Q: What chemical problem does this site on Bacillus subtilis competence protein ComGG pose for an antibody?

A: It is a face built mostly of strands, where acidic, basic and uncharged polar side chains lie close together. A binder has to cover them while compensating for the water they lose.

Q: The target sequence is: QYISRCMFEKETKELYIGENLLQNGVLLSIRHVLEERKGQEGTQQFLYGRVSYYIHDTSIKEQKEINLRVSTDSGTERTAQIVFDQKQKKLLRWTE

The starting Fv is: VH: QVQLQESGPGLVKPSETLSLTCTVSGFSFKDDDDHWVRQAPGKGLEWLGVIEPDGKTYYNTPFTSRLTISVDTSKNQFSLKLSSVTAADTAVYYCARGRPFHSEHWGQGTLVTVSS VL: EIVLTQSPDFQSVTPKEKVTITCRASQSLIRFLHWYQQKPDQSPKLLIKHSSTLESGIPSRFSGSGSGTDFTLTINSLEAEDAATYYCQQVQGYPLTFGQGTKLEIK

This is the structural model for those sequences.
Amino acid sequence: QYISRCMFEKETKELYIGENLLQNGVLLSIRHVLEERKGQEGTQQFLYGRVSYYIHDTSIKEQKEINLRVSTDSGTERTAQIVFDQKQKKLLRWTE
Amino acid sequence: QVQLQESGPGLVKPSETLSLTCTVSGFSFKDDDDHWVRQAPGKGLEWLGVIEPDGKTYYNTPFTSRLTISVDTSKNQFSLKLSSVTAADTAVYYCARGRPFHSEHWGQGTLVTVSS
Amino acid sequence: EIVLTQSPDFQSVTPKEKVTITCRASQSLIRFLHWYQQKPDQSPKLLIKHSSTLESGIPSRFSGSGSGTDFTLTINSLEAEDAATYYCQQVQGYPLTFGQGTKLEIK
């Protein structure tokens, strides 16, 4: 029984799932800003986890600071912060 | 205008199961998380756990073996069961509901005393 | 588990003074921190979400700031009705945790 190999494969899957959820969260939050959707927050359930985000205004009117949290179904949690310029339609910063 | 109300016995004997129900009126609970929080007399707030809209539950570490949170969507209710109680479980129990990660709406709280 | 430490535990304050309460986290939260007010014999009430966003219906004398590990709740001109216990709560990860609370009394 090769427990070490199973643990490596599980960890790799969790990293991929977490990265995918985070990428989807970033895209959802950017869409929220570009569509000028009401409210400052959103959440979305995906097949393997949940993404939540909160949009803050910054001192620069066109720029939004977005804080994201993702949770995989197995309990891994990740957070990220992005700064998005809605006039230039450009992601200025991504910090994890 | 969301309203939450806790109900259940105010007195529970040691070693038995504490059982509470929160009845929600007003909101669709489709997107909101449902929490239980308690407060021992004279003490601070202690988060017990959450049930998310898809039915997933997460419990505070000391309670993982004793706590069950469940939902009955047909009655717009969610419930807490805490098994094997001791005097240390005496507290005011609050139910709360809100958007992911924060609770805009709280019940009035109900005191549960664990005593012989 | 993320530990939140509030300071001070207790403060007696004169009306109209500025009050500052701090919350320090054992690890970075970005802005996943909220503030609640609890008046005697009442349930908690959400004041500030995501570090700095004032909840609807909360007076503008309340404000919040901070990111990372150090967070501050400010009451710019204290009113008598603000006598209460204040709690920070982190929501970055489960288990969710509260600070130990800060009790404000009117002098």
């Amino acid at each position: 029984q090769y427990i070490s190999r199973c643990m490596f494969e599980k960890e790799t899957k969790e990293l991929y799932i977490g990265e995918n959820l985070l990428q989807n969260g970033v895209l959802l939050s950017i869409r929220h800003v570009l569509e000028e959707r009401k409210g400052q927050e959103g959440t979305q359930q995906f097949l393997y986890g949940r993404v939540s985000y909160y949009i803050h205004d910054t001192s620069i009117k066109e720029q939004k600071e977005i804080n994201l949290r993702v949770s995989t179904d197995s309990g891994t949690e990740r957070t990220a912060q992005i700064v998005f310029d809605q006039k230039q339609k450009k992601l200025l910063r991504w910090t994890e | 205008q969301v309203q939450l109300q806790e109900s259940g016995p105010g007195l529970v004997k040691p070693s038995e199961t504490l059982s509470l129900t929160c009845t929600v009126s007003g909101f669709s609970f489709k997107d909101d998380d449902d929490h239980w929080v308690r407060q021992a007399p004279g003490k601070g707030l202690e988060w017990l756990g959450v049930i998310e809209p898809d039915g997933k539950t997460y419990y505070n570490t000391p309670f993982t073996s004793r706590l069950t949170i469940s939902v009955d969507t047909s009655k717009n209710q969610f419930s807490l069961k805490l098994s094997s109680v001791t005097a240390a479980d005496t507290a005011v129990y609050y139910c709360a509901r809100g958007r992911p990660f924060h609770s805009e709406h709280w019940g009035q709280g109900t005191l549960v005393t664990v005593s012989s | 588990e993320i530990v939140l430490t509030q300071s001070p535990d207790f403060q007696s304050v004169t009306p109209k003074e500025k009050v500052t309460i701090t919350c320090r986290a054992s690890q970075s939260l970005i802005r996943f921190l909220h503030w609640y007010q609890q008046k005697p014999d009442q349930s908690p009430k959400l004041l500030i979400k995501h570090s700095s966003t004032l909840e609807s219906g909360i007076p503008s004398r309340f404000s919040g700031s901070g990111s990372g590990t150090d967070f501050t709740l400010t009451i710019n001109s204290l009113e008598a009705e603000d006598a209460a216990t204040y709690y920070c709560q982190q929501v970055q990860g489960y288990p969710l945790t509260f600070g130990q609370g800060t009790k404000l009394e009117i002098k």

How do they meet?

A: Structures and outcomes here are computed rather than measured, with each binding change reflecting a model's assessment of that mutant's interface. Numbering is sequential along each chain; binder residues carry VH or VL, and the rest are the target's. VH Asp33 and VH Glu52 pair with Arg50, while VL CDR1 covers Asn67 and Thr79.

Q: Take histidines in place of VL Ile30 and VL Phe32, which together cover Asn67 to Arg69 and Thr79 to Gln81. Stronger binder, weaker binder, or no change?

A: Weaker, by prediction, so the start remains the incumbent. Both histidines cover less, and VL Gln92 loses its backbone hydrogen bond to Arg69. This patch probably prefers nonpolar side chains.

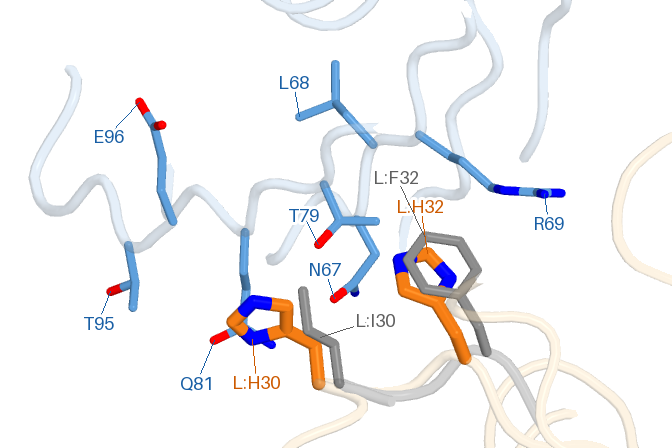
Histidines replace VL Ile30 and VL Phe32 near Asn67, Thr79 and Gln81, with old side chains gray, new ones orange and target residues blue. These views use one predicted model apiece and draw its polar contacts as dashes; the text goes by what most predictions agree on, which may be fewer bonds.

Q: VH Arg99 in CDR3 rests on Glu41; VL Arg31 touches His56 and pairs with Glu65. Is binding better with lysine in place of each?

A: Better, yes, in the model, and this becomes the incumbent. Both lysines keep those contacts, and VL Thr53 gains a hydrogen bond to Tyr54. Slimmer cations may fit more easily, though neither replacement is isolated.

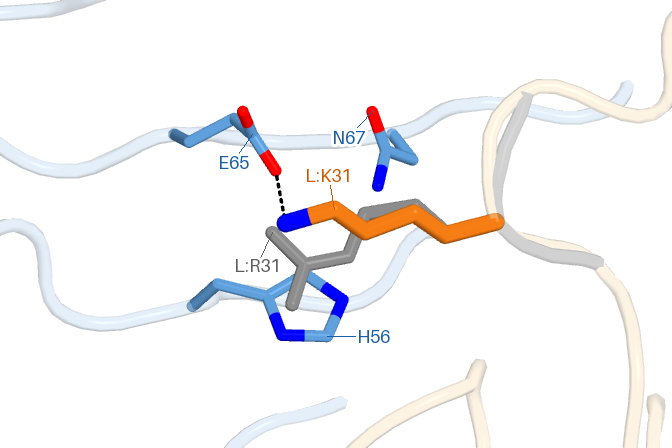
Lysine replaces VL Arg31 near His56, Glu65 and Asn67.

Q: Does the hold change with arginine in place of VH Lys56, asparagine in place of VL Lys31 and tyrosine in place of VL Gln92? The lysines pair with Asp73 and Glu65 respectively; the glutamine, in CDR3, meets Arg69 and Thr79.

A: Not really; predicted binding is similar, and the incumbent stays. The pose shifts: arginine keeps the Asp73 pairing, asparagine hydrogen-bonds to Glu65, Asn67 and Gln81, and tyrosine reaches Glu96. Lost packing by VH Pro100 may offset these gains.

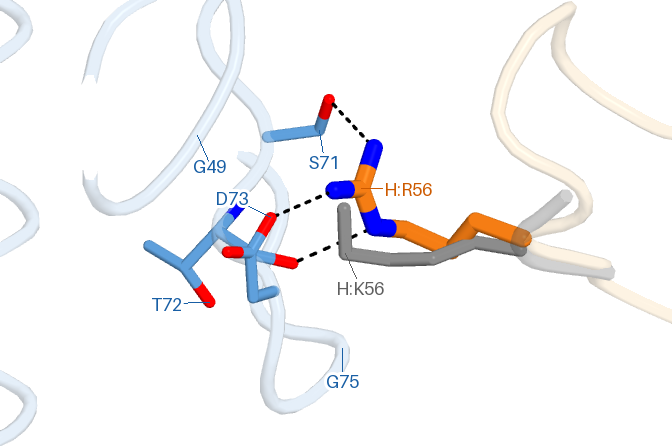
Arginine replaces VH Lys56 near Ser71, Thr72 and Asp73, with the old binder overlaid on the new pose.

Q: How would you sort tyrosines in place of VH Phe101 and VL Gln92, plus arginine in place of VL His50? The phenylalanine lies against Ser52 and Arg69, the glutamine against Thr79, the histidine against Tyr54.

A: Far weaker, as modelled. No reliable pose emerges, so contacts cannot explain why.

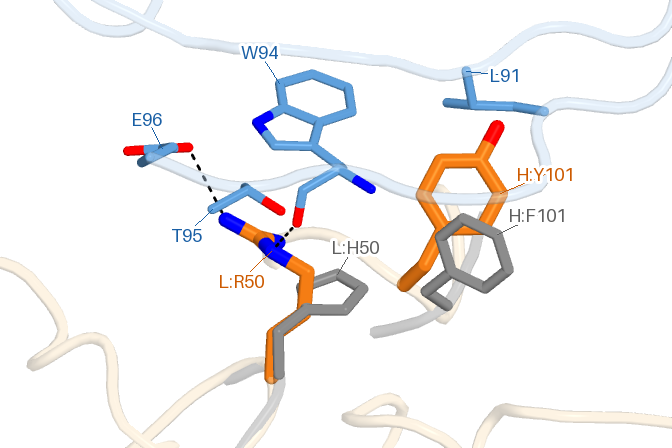
VL Arg50 and VH Tyr101 appear with Leu91, Trp94, Thr95 and Glu96, the old binder overlaid on the new pose.

Q: Is binding better with just tyrosine in place of VH Phe101, on Arg69, and asparagine in place of VL Lys31, Glu65's partner?

A: No, it is predicted to be far worse. Tyrosine hydrogen-bonds to Arg50 and Arg69, but asparagine hardly reaches the target and VL Ile30 loses some packing. The missing Glu65 salt bridge may matter, though the earlier shifted pose tolerates this asparagine.

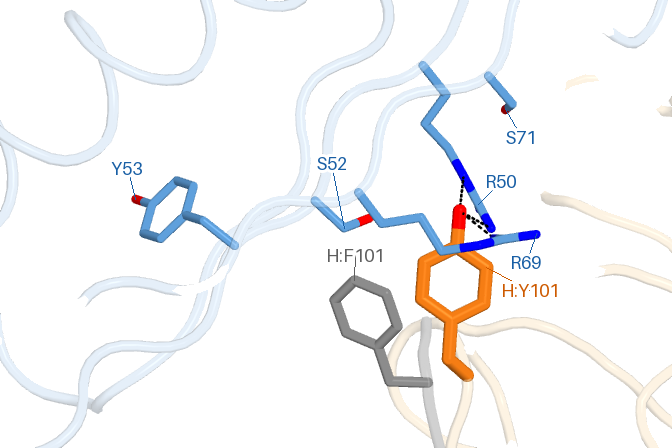
Tyrosine replaces VH Phe101 near Arg50, Ser52 and Arg69.

Q: With arginines in place of VH Lys56, paired with Asp73, and VH His102, hydrogen-bonded to Glu41, does it hold differently?

A: The computed hold is about the same, so neither is kept. Both form salt bridges with those acids, perhaps balanced by packing lost elsewhere on Glu41, Tyr54 and Ala80.

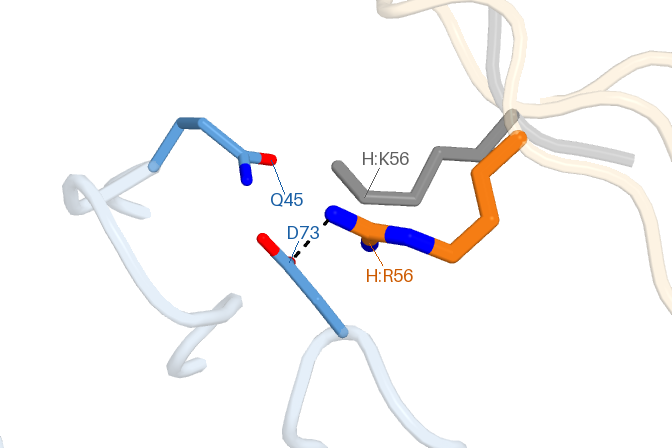
Arginine replaces VH Lys56 near Gln45 and Asp73.

Q: Framework residue VL Lys49 only grazes Glu41 and Tyr54. With phenylalanine in its place: stronger, weaker or unchanged?

A: Much weaker in the prediction, with no dependable pose. Such faint contacts don't explain it, although a positive charge near Glu41 may matter.

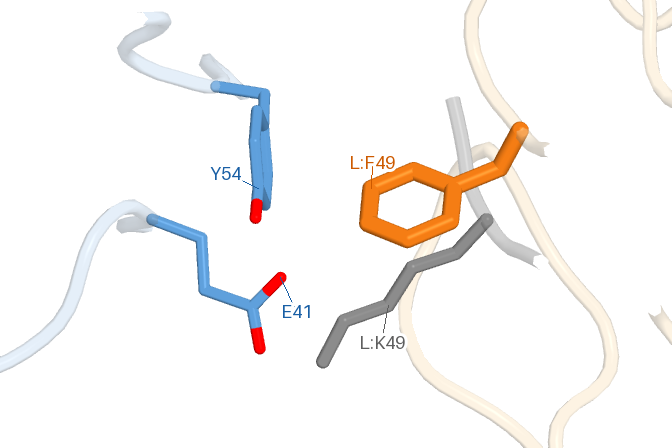
Phenylalanine replaces VL Lys49, shown with Glu41 and Tyr54.

Q: Does asparagine in place of VH Lys56, Asp73's partner in CDR2, improve binding?

A: No, modelled binding worsens. A hydrogen bond to Asp73 supplants the salt bridge and packing. Despite new bonds nearby, to Gln45 and Thr72, a long cation seems to suit this acidic loop better.

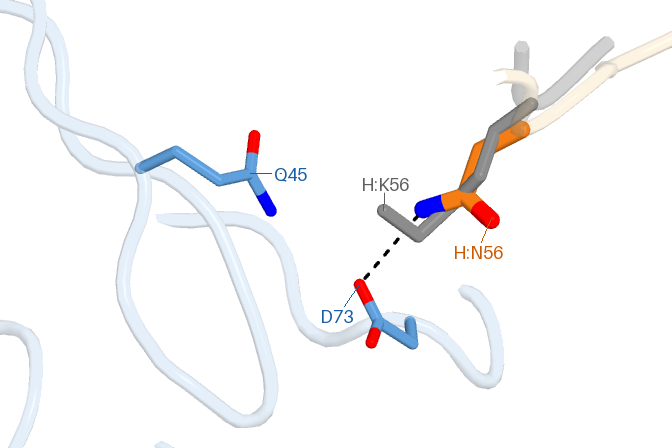
Asparagine replaces VH Lys56 near Gln45 and Asp73.

Q: Does histidine in place of VL Lys31, which meets His56 and Glu65, alter the grip?

A: Yes, it is expected to loosen. Histidine gives up both contacts and settles on Asn67. Shorter and mostly neutral, it probably serves Glu65 poorly.

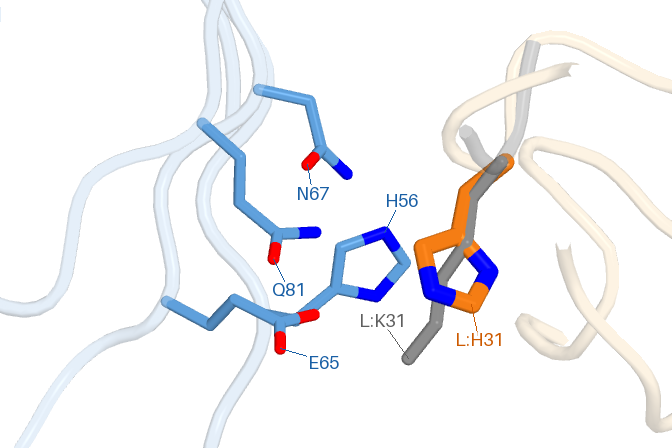
Histidine replaces VL Lys31 near His56, Glu65 and Asn67.

Q: Sort this mutant: tyrosine in place of VH Phe101, on Ser52 and Arg69; phenylalanine in place of VL Ile30, on Asn67 and Thr79 to Gln81; and glycine in place of VL Val91, which skims Arg69.

A: A stronger predicted binder, and the new incumbent. Tyrosine hydrogen-bonds to Arg50 and Arg69, phenylalanine leaves Asn67 but extends to Thr95 and Glu96, and glycine stays marginal. Broader packing may help, but the same tyrosine appears in much weaker mutants, so credit belongs to the combination.

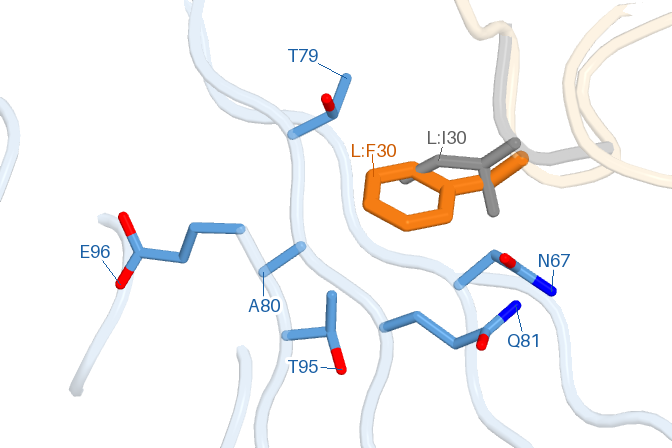
Phenylalanine replaces VL Ile30 near Thr79, Gln81, Thr95 and Glu96.

Q: Is binding better with threonine in place of VH Asp54, bonded to Gln45, and glutamines in place of VH Pro100, on Thr43 and Arg50, and that new VL Phe30?

A: No, it computes as worse. Threonine touches Gln45 and VH Gln100 bonds to the backbone of Gly42 and Tyr53, but VL Gln30 scarcely meets the patch the ring covers. That lost packing plausibly contributes.

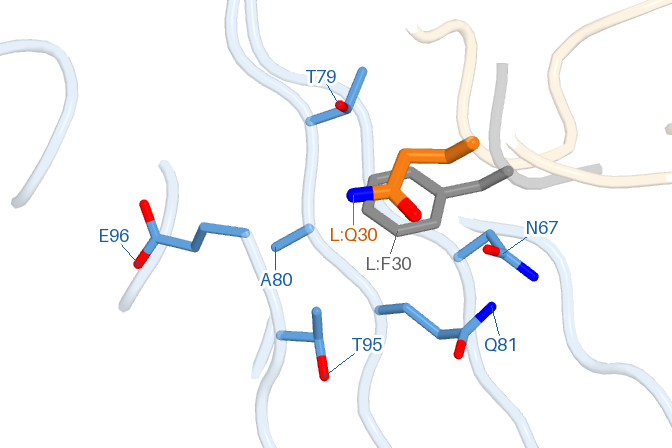
Glutamine replaces VL Phe30 near Thr79, Gln81 and Thr95.

Q: VL Gln92 now hydrogen-bonds to Thr79 and, through its backbone, to Arg69. Does methionine in its place change the hold?

A: Yes, the model has it losing hold. The backbone bond and Thr79 packing survive. The Thr79 hydrogen bond goes, though that alone need not explain the drop.

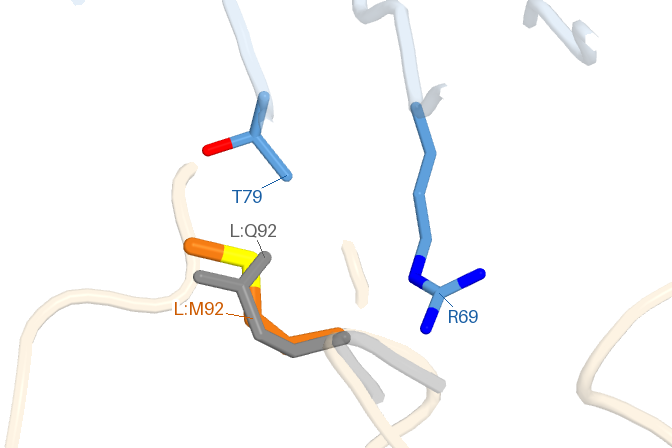
Methionine replaces VL Gln92 near Arg69 and Thr79.

Q: Which bin fits glutamine in place of VH Glu52, paired with Arg50, tyrosine in place of VH Lys99, on Glu41, and isoleucine in place of VL Phe32, on Asn67 to Arg69 and Thr79?

A: Far weaker, by prediction, and without a trustworthy pose. Removing two charges and a broad ring could be costly, but the effects cannot be separated.

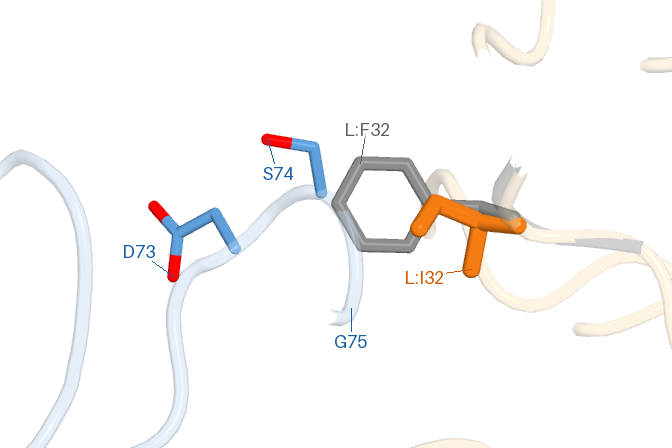
Isoleucine replaces VL Phe32, shown with Asp73, Ser74 and Gly75, the old binder overlaid on the new pose.

Q: Is binding better with tyrosine in place of VH Pro100, serine in place of VL Lys31 and valine in place of VL His50? Their partners include Thr43, Glu65 and Tyr54, respectively.

A: No, it is expected to be much worse. The binder's placement is too uncertain to identify a cause.

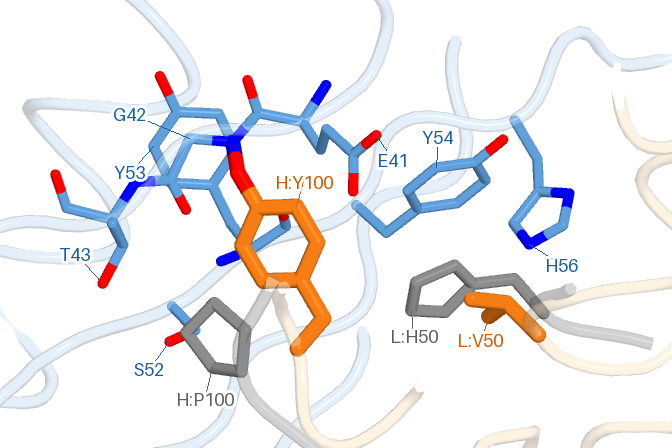
VH Tyr100 and VL Val50 replace proline and histidine, shown with Glu41, Thr43 and Tyr54.

Q: Consider aspartate in place of VH Pro100, on Thr43 and Arg50; arginine in place of VH Tyr101, bonded to Arg50 and Arg69; and lysine in place of VL Gly93, which brushes Arg69 and Glu77. Any difference in hold?

A: Yes, a large predicted loss. Aspartate pairs with Arg69 and arginine with Glu77, which lysine also touches. But aspartate sits near Glu41 and arginine near Arg69, so repulsion may outweigh the new salt bridges.

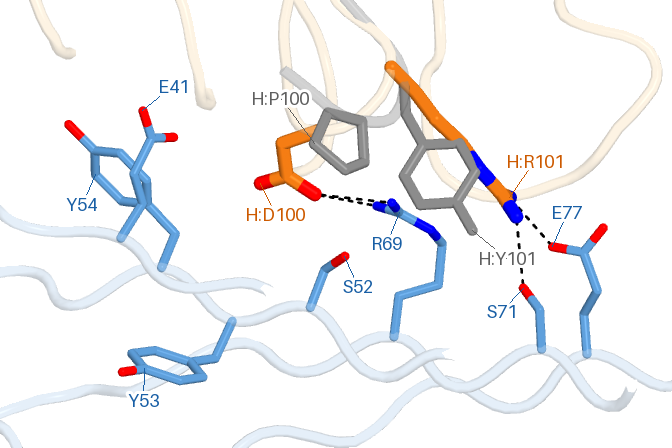
VH Asp100 and VH Arg101 replace proline and tyrosine near Glu41, Arg69 and Glu77.

Q: And lysine in place of VL Gln92, bonded to Arg69 and Thr79: stronger, weaker or unchanged?

A: Stronger, as modelled, and it becomes the incumbent. Like methionine, lysine keeps the backbone bond and packing but loses the Thr79 hydrogen bond, so these contacts don't explain their opposite outcomes. Its charge may contribute.

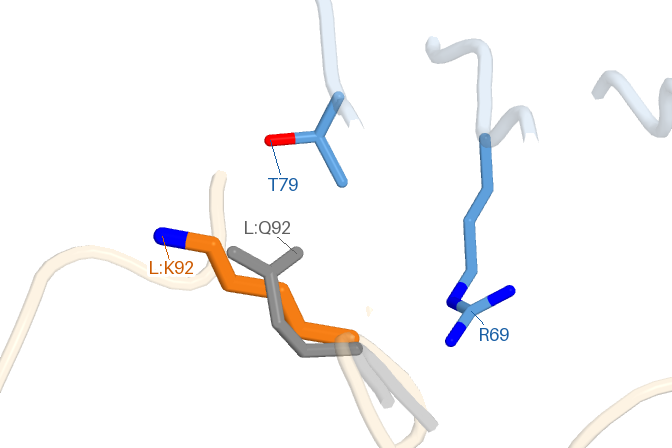
Lysine replaces VL Gln92 near Arg69 and Thr79.

Q: Is binding better with aspartates in place of VH Pro100, on Thr43, Arg50 and Ser52, and VL Ser52, a CDR2 residue just within reach of His56?

A: No, far worse in the model. VL Asp52 hydrogen-bonds to His56, and VH Asp100 to Thr43 and the target's Ser52. However, VH Asp100 and VH Glu104 both lie near Glu41, again suggesting repulsion.

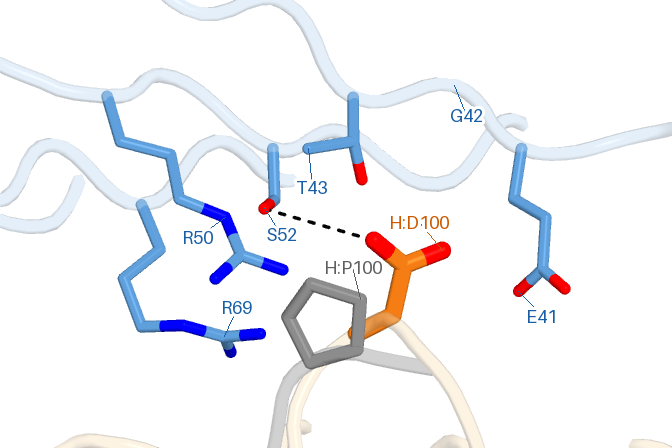
Aspartate replaces VH Pro100 near Glu41, Thr43 and the target's Ser52.

Q: Does the hold differ with arginine in place of VH His102, now scarcely touching Glu41, alanine in place of VL Ser51, which lacks steady contact, and aspartate in place of VL Ser52, near His56?

A: Not really; the prediction is about level, and the incumbent stays. Arginine pairs with Glu41 and aspartate bonds to His56, but VL Lys49 loses its own salt bridge to Glu41, and hydrogen bonds to Tyr54 and Glu77 disappear. The trades apparently cancel.

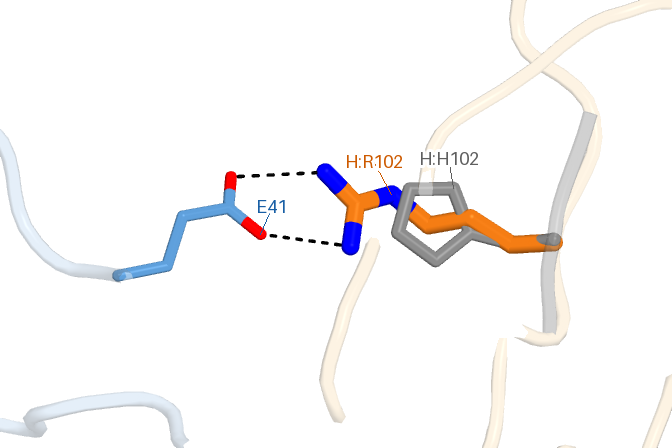
Arginine replaces VH His102 near Glu41.

Q: Which design comes out best?

A: The incumbent, predicted to bind far better than the start. It carries VH Lys99, VH Tyr101, VL Phe30, VL Lys31, VL Gly91 and VL Lys92.

Its sequence is: VH: QVQLQESGPGLVKPSETLSLTCTVSGFSFKDDDDHWVRQAPGKGLEWLGVIEPDGKTYYNTPFTSRLTISVDTSKNQFSLKLSSVTAADTAVYYCARGKPYHSEHWGQGTLVTVSS VL: EIVLTQSPDFQSVTPKEKVTITCRASQSLFKFLHWYQQKPDQSPKLLIKHSSTLESGIPSRFSGSGSGTDFTLTINSLEAEDAATYYCQQGKGYPLTFGQGTKLEIK

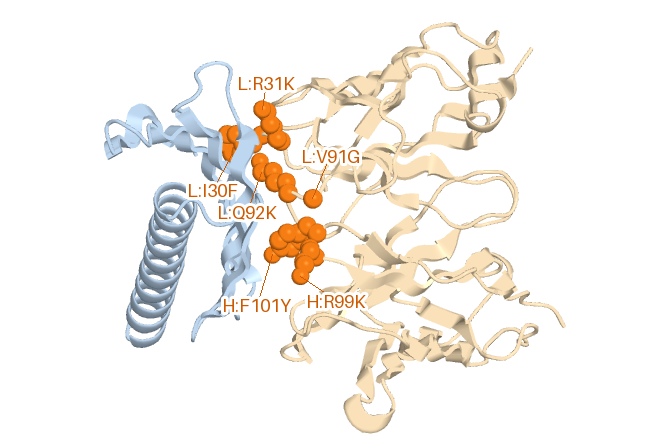
The final complex has the target pale blue, the binder pale orange and the replaced side chains as orange spheres.

Q: So what does this target want from a binder?

A: The predictions favor nonpolar rings at VL 30 and 32, over the strands around Thr79, and VH Pro100 against Thr43 and Arg50. In suitable company, VH Tyr101 bridges Arg50 and Arg69. Around these they favor acids at VH 33 and 52 for Arg50, a long cation at VH 56 by Asp73, lysines at VL 31 and 49 for Glu65 and Glu41, and lysine at VL 92. They argue against polar replacements at VL 30 and 32, an acid at VH 100 and arginine at VH 101, although those warnings come from combined replacements.